Scientist: The target is a HIRAN domain-containing protein from Bradymonadales, possibly just one domain of it: MHPSRTRQHRTSPPPPPSHALLIHTPVAGLRFHEFELAAFPLDLGQRLRVVREPENPYDTRATALYAGERRIGYLPRRLNKMPARLLDAGWPLIARIEHLSTGYSDRGPAHTRVSPHAYPREMKIIIALFIPLHAQGRS

The starting minibinder is: QRSREAYEEAQSQLESLLRRVPPDSRRYRQISIFIDLIRENEFDWGELKGFVAQLEAEAEEWIRSQ

Colleague: All structures and binding effects here are computed estimates that only experiments could confirm.

Scientist: Is the binder's E42I variant predicted to bind more strongly or more weakly?

Colleague: More weakly. The binder's loop residue E42 forms a salt bridge with the target's K81, and with isoleucine there the model finds no reliable binding arrangement. Isoleucine cannot pair with a charge, so this design may lose an anchor. The start remains the working design.

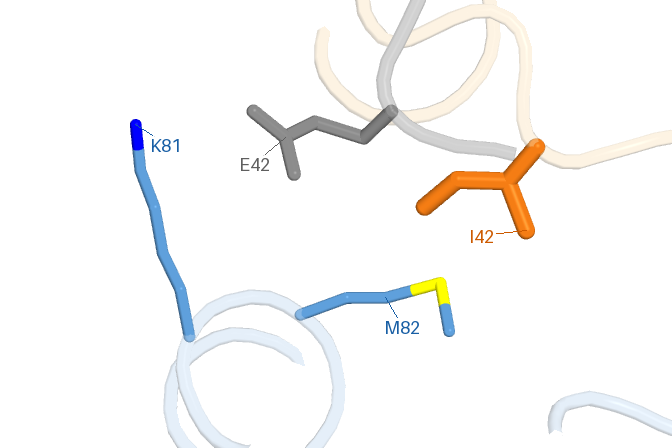
E42I is overlaid on the earlier pose near target K81 and M82, with the old side chain gray, the new one orange and target residues blue. Throughout, dashed lines are the polar contacts of just the one model drawn; the description keeps to bonds found in a majority of the models.

Scientist: Any binding benefit from F51S?

Colleague: None, it's a predicted liability. F51, in the binder's third helix, rests against target L133. Serine is probably too small and polar to cover that leucine, and the variant's placement becomes uncertain.

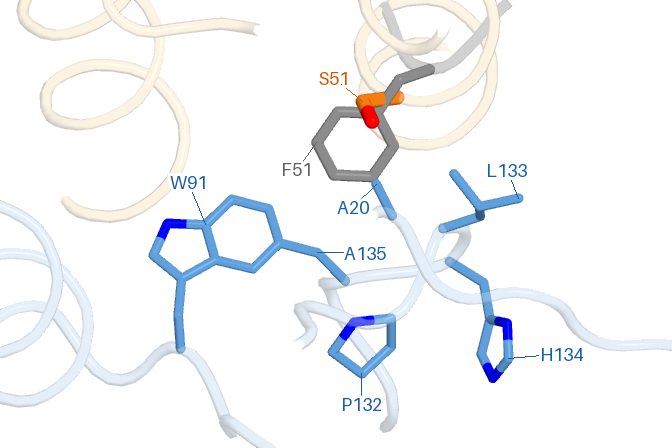
F51S is overlaid on the earlier pose near target A20, W91 and L133.

Scientist: After E40Y, W45L and F51I together, how well does it bind?

Colleague: Probably less well than before, with no dependable docking. Tyrosine removes the charge that pairs binder E40 with target K81 and R85, while isoleucine reshapes the side chain facing target L133. The binder's loop residue W45 has no consistent target contact to lose. The blame can't be divided among them.

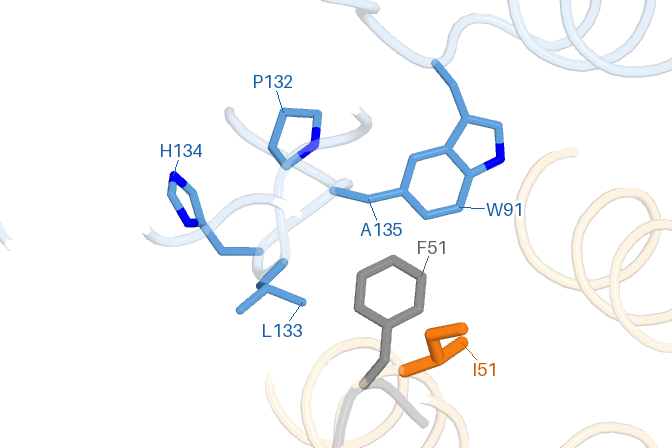
F51I is overlaid on the earlier pose near target W91, L133 and H134.

Scientist: True or false: E58Q would cost the binder some binding.

Colleague: False, predicted binding is about the same. E58, in the third helix, leans on target H134. Glutamine keeps that contact, reaches L133, and hydrogen-bonds to the backbone of target L133, H134 and A135. Meanwhile, binder R29 loses touch with target A89. The extra hydrogen bonds bring no net gain, and we stay with the starting design.

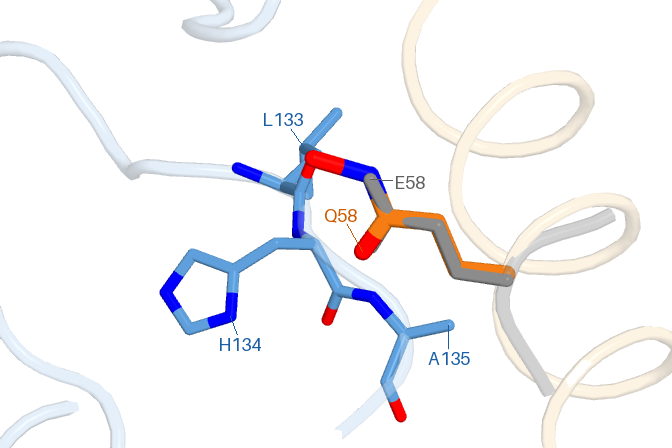
E58Q is shown near target L133, H134 and A135, with the old binder overlaid on the new pose.

Scientist: Stronger or weaker with F34N, D36F, E40S and W62F?

Colleague: Weaker, by prediction, and the binder has no clear placement. In its second helix, F34 lies against target L86, W91 and I131, while D36 and E40 pair with target R85. The variant puts a polar amide against that hydrophobic patch and removes both acids, either of which could hurt. Binder W62 makes no lasting target contact.

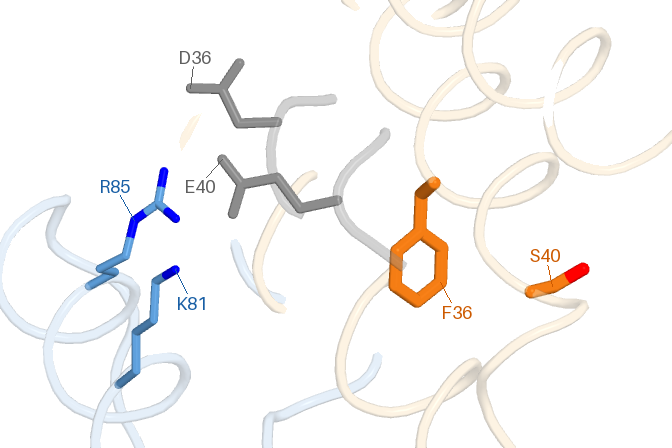
E40S and D36F are overlaid on the earlier pose near target K81 and R85.

Scientist: Does binding gain anything from L37F, E40D and E42M?

Colleague: No, it is predicted to suffer, and the docking is unreliable. Binder L37 nestles against target M82 and L86, where phenylalanine may be too bulky. Aspartate keeps E40's charge but shortens its reach toward target K81 and R85, and methionine cannot maintain E42's salt bridge.

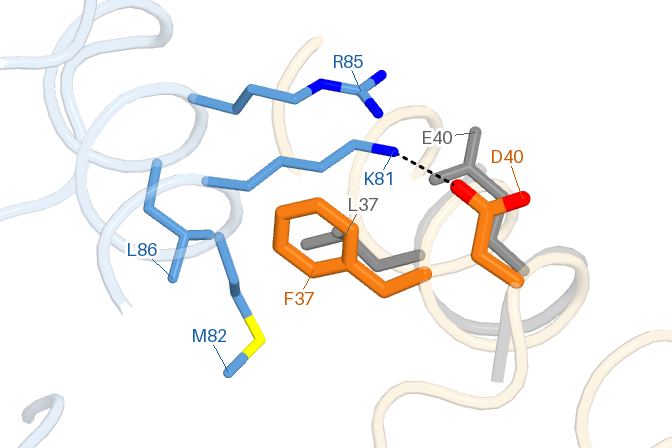
L37F and E40D are shown near target K81, M82, R85 and L86.

Scientist: How does binding fare after R29N, L37W, F51Y and W62M?

Colleague: Probably less well than before, with no convincing complex modelled. Binder R29, which touches target A89, becomes shorter, and F51 gains a hydroxyl near target L133. Tryptophan at binder position 37 again suggests crowding against target M82 and L86, although this combination can't establish that.

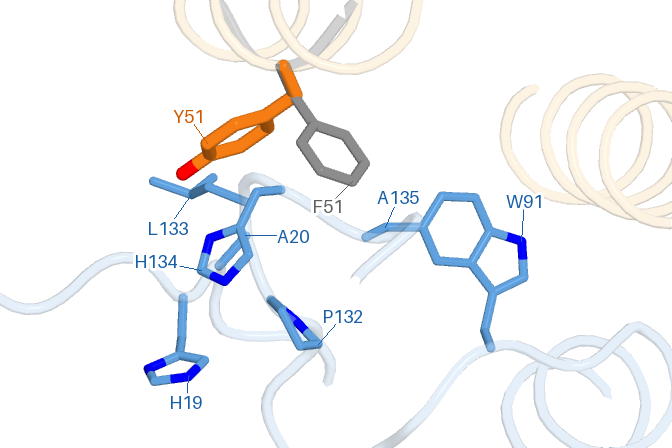
F51Y is overlaid on the earlier pose near target A20, W91 and L133.

Scientist: True or false: R26M, Q30D, E40I and F51K would cost binding.

Colleague: True, binding is predicted to drop, and the binder's position is unresolved. In the second helix, R26 and Q30 hydrogen-bond to the backbone of target G90, and Q30 also lies against target W91. Neither methionine nor aspartate offers a comparable side-chain donor. The variant also removes E40's charge and puts lysine beside the target's hydrophobic L133, so there are several plausible causes.

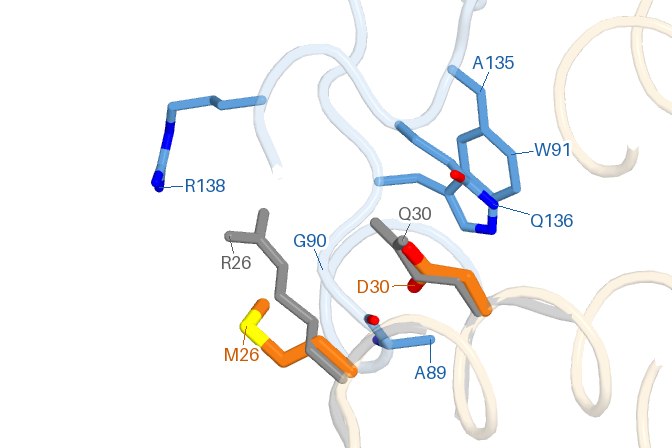
Q30D and R26M are overlaid on the earlier pose near target A89, G90 and W91.

Scientist: Which word fits I33V, stronger or weaker?

Colleague: Stronger, by a large predicted margin. In the second helix, isoleucine and valine both sit against target R85 and A89, so the contacts don't explain the gain. Valine is one methylene smaller and might let the helix settle more comfortably. This variant becomes the working design.

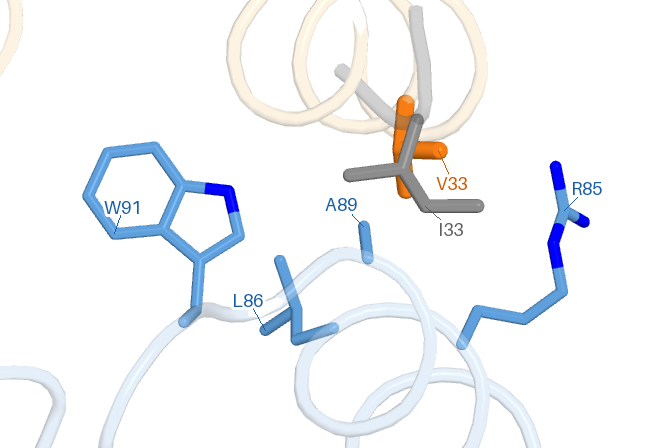
I33V is shown near target R85, L86, A89 and W91.

Scientist: Any benefit from adding R2E, G50A and Q54Y?

Colleague: None, they are a large predicted liability. Binder positions 2 and 50 have no consistent target contact before or after, and Y54 meets target L133 as Q54 does. The binder shifts, however: its F51 leaves L133, while its F34 gains contact with target L86 and I131. The larger tyrosine may displace F51, but it isn't tested alone. The I33V design stays.

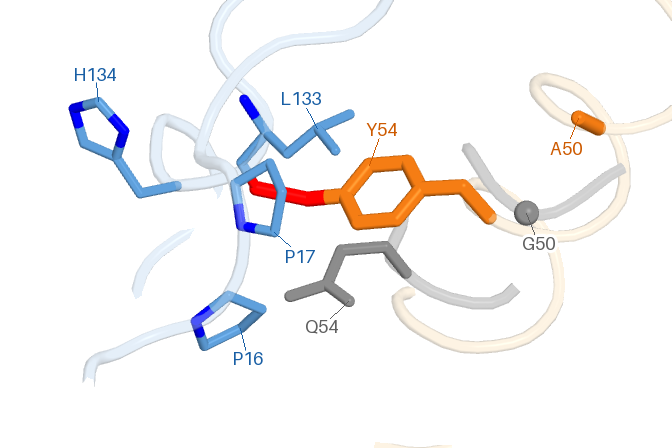
Q54Y and G50A are shown near target P16, P17, L133 and H134.

Scientist: After Q30K, L37A and F51L, how well does it bind?

Colleague: Probably better than before. Binder K30 keeps the packing and backbone hydrogen bond with target W91 but gives up glutamine's contacts with G90. A37 touches only target M82, where leucine also reaches R85 and L86. L51 retains target A20, I131 and L133 while releasing W91.

Scientist: What happens around them?

Colleague: The binder repositions, bringing its V33 onto target L86, D36 onto R85 and N41 onto L22. Its E40 and E42 lose their salt bridges, so those aren't indispensable in this arrangement. Smaller hydrophobic side chains may allow a better fit, though the credit belongs to the set. All three substitutions enter the working design.

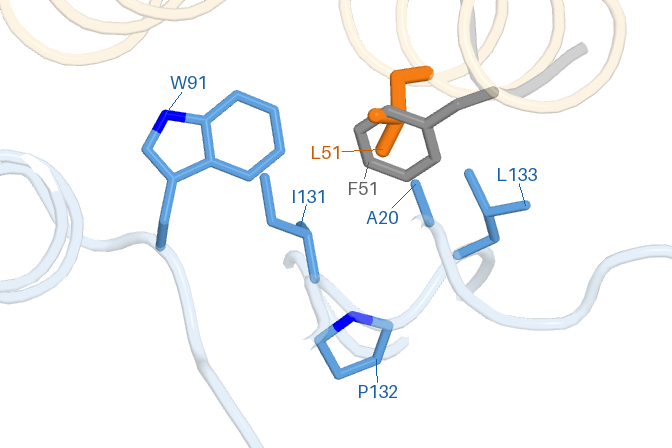
F51L is shown near target A20, W91, I131 and L133.

Scientist: True or false: Q13K, R26Q, F34G and G50A would cost binding.

Colleague: False, the model predicts a gain. Binder position 13, in the first helix, has no regular target contact either way. R26 has none by now, and glutamine just grazes target D88. Glycine at 34 reduces phenylalanine's packing against target W91 to a faint touch, and position 50 still only brushes target L133.

Scientist: How could losing an aromatic ring go with that?

Colleague: Possibly by making room. The binder shifts, its K30 meets target G90, and its loop residue F43 trades target A20 for I23 and L79. Binder contacts from D36 to target R85 and from N41 to target L22 loosen. No single substitution can be credited, and all four are carried forward.

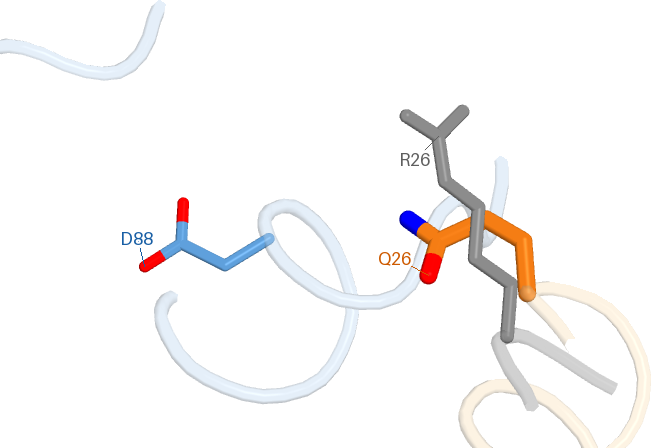
R26Q is shown near target D88.

Scientist: Stronger or weaker with A37V, F43Q and D44N?

Colleague: Much weaker, in the prediction. Binder V37 adds target L86 to its M82 contact, but the loop comes away. F43 covers target L21, I23 and L79, and D44 makes a backbone-to-backbone hydrogen bond with target L22, whereas neither replacement holds a contact. As the binder moves, its W45 also leaves target A20 and L21. Swapping a hydrophobic ring for polar glutamine is a plausible cause, and the working design is unchanged.

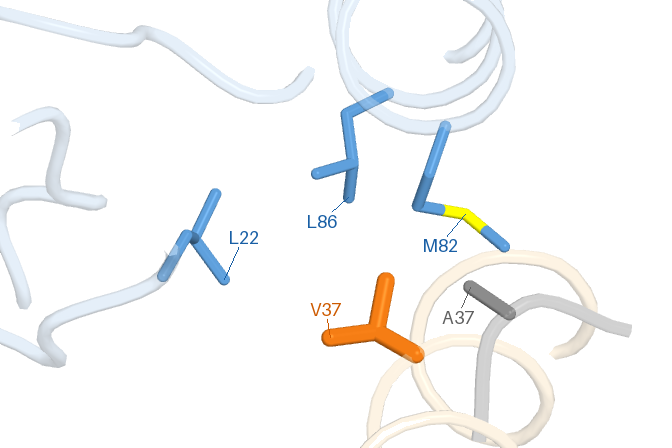
A37V is shown near target L22, M82 and L86.

Scientist: Would binding benefit from K30F, F43V and Q54T?

Colleague: No, a large loss is predicted, with no trustworthy docking. Phenylalanine replaces the flexible lysine lying along target G90 and W91. Valine is hydrophobic but may be too short to span target L21, I23 and L79 as F43 does. Threonine may likewise fall short of Q54's hydrogen bond to the backbone of target H134.

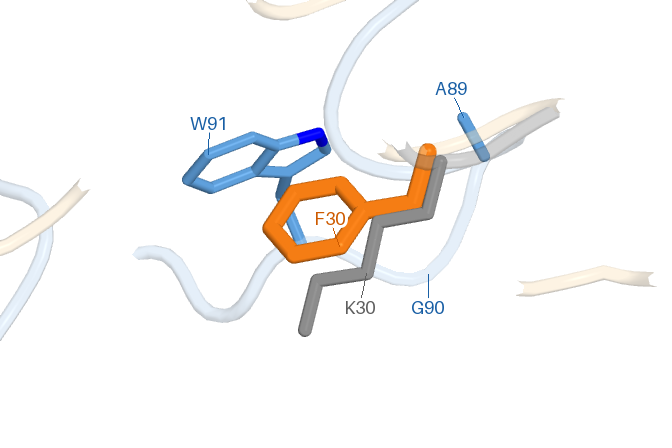
K30F is overlaid on the earlier pose near target A89, G90 and W91.

Scientist: Where does binding stand after D36L, E40H and L51F?

Colleague: Probably far below the working design, and the model can't place the binder reliably. In the working design, D36 and E40 both form salt bridges with target R85, and neither replacement is acidic. Restoring phenylalanine at 51 also adds bulk where leucine now fits against target A20, W91 and L133. Lost charge, crowding or both could be responsible.

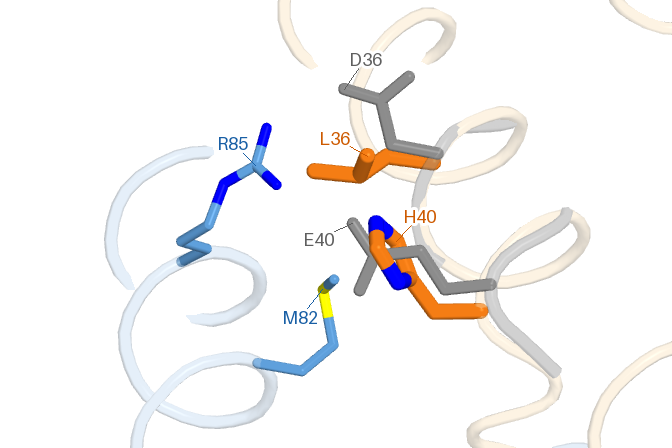
D36L and E40H are overlaid on the earlier pose near target M82 and R85.

Scientist: True or false: W45F, E47Q and L51A would cost binding.

Colleague: True, the predicted loss is large. Binder W45 now covers target A20, L21 and I131, but phenylalanine holds none of them. Binder Q47 touches target A20 in place of E47's hydrogen bond to S18 and packing against L133. A51 reaches only L133. The binder shifts and its F43 slips off target L21, I23 and L79, suggesting that these loop and helix contacts support one another.

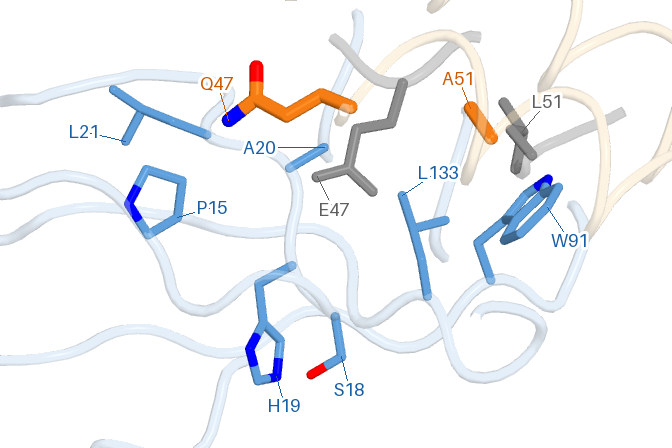
E47Q and L51A are shown near target S18, A20, L21, W91 and L133.

Scientist: Which design is best overall, then?

Colleague: The one carrying Q13K, R26Q, Q30K, I33V, F34G, L37A, G50A and F51L. It is predicted to bind far better than the start, with a confidently modelled interface: QRSREAYEEAQSKLESLLRRVPPDSQRYRKISVGIDAIRENEFDWGELKALVAQLEAEAEEWIRSQ

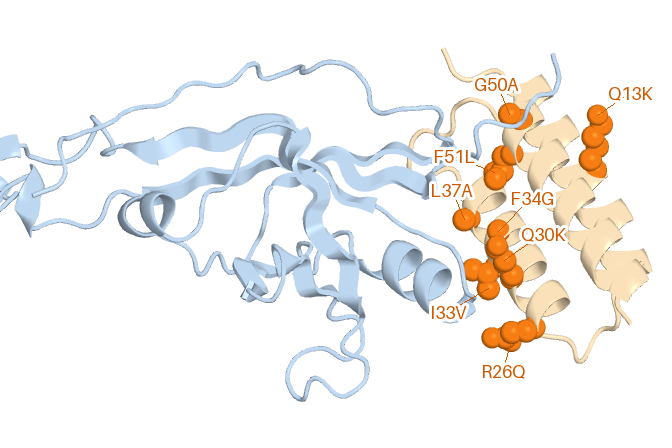
The final complex shows the target in pale blue, the binder in pale orange and side chains that differ from the start as orange spheres.

Scientist: What does this target want from a binder?

Colleague: The predictions favor compact side chains where the binder's second helix meets target M82, R85, L86 and A89: valine at 33 and alanine at 37, with glycine at 34 nearby. Binder K30 lies along target G90 and W91, and acids at binder 36 and 40 pair with target R85.

In the binder's loop, they favor the large aromatics F43 and W45 over the hydrophobic surface of target A20, L21, I23, L79 and I131. The backbones of binder D44 and G46 hydrogen-bond to target L22 and A20, and binder E47 bonds to target S18. In the third helix, medium-sized L51 and L55 cover target W91, with L51 also reaching A20 and L133, while Q54 bonds to the backbone of target H134.

They argue against aromatic bulk at binder 37, tiny or polar residues at 51, shrinking the loop aromatics, and removing both acids facing R85. Apart from I33V, most of this advice rests on grouped substitutions, so each position's individual share remains uncertain.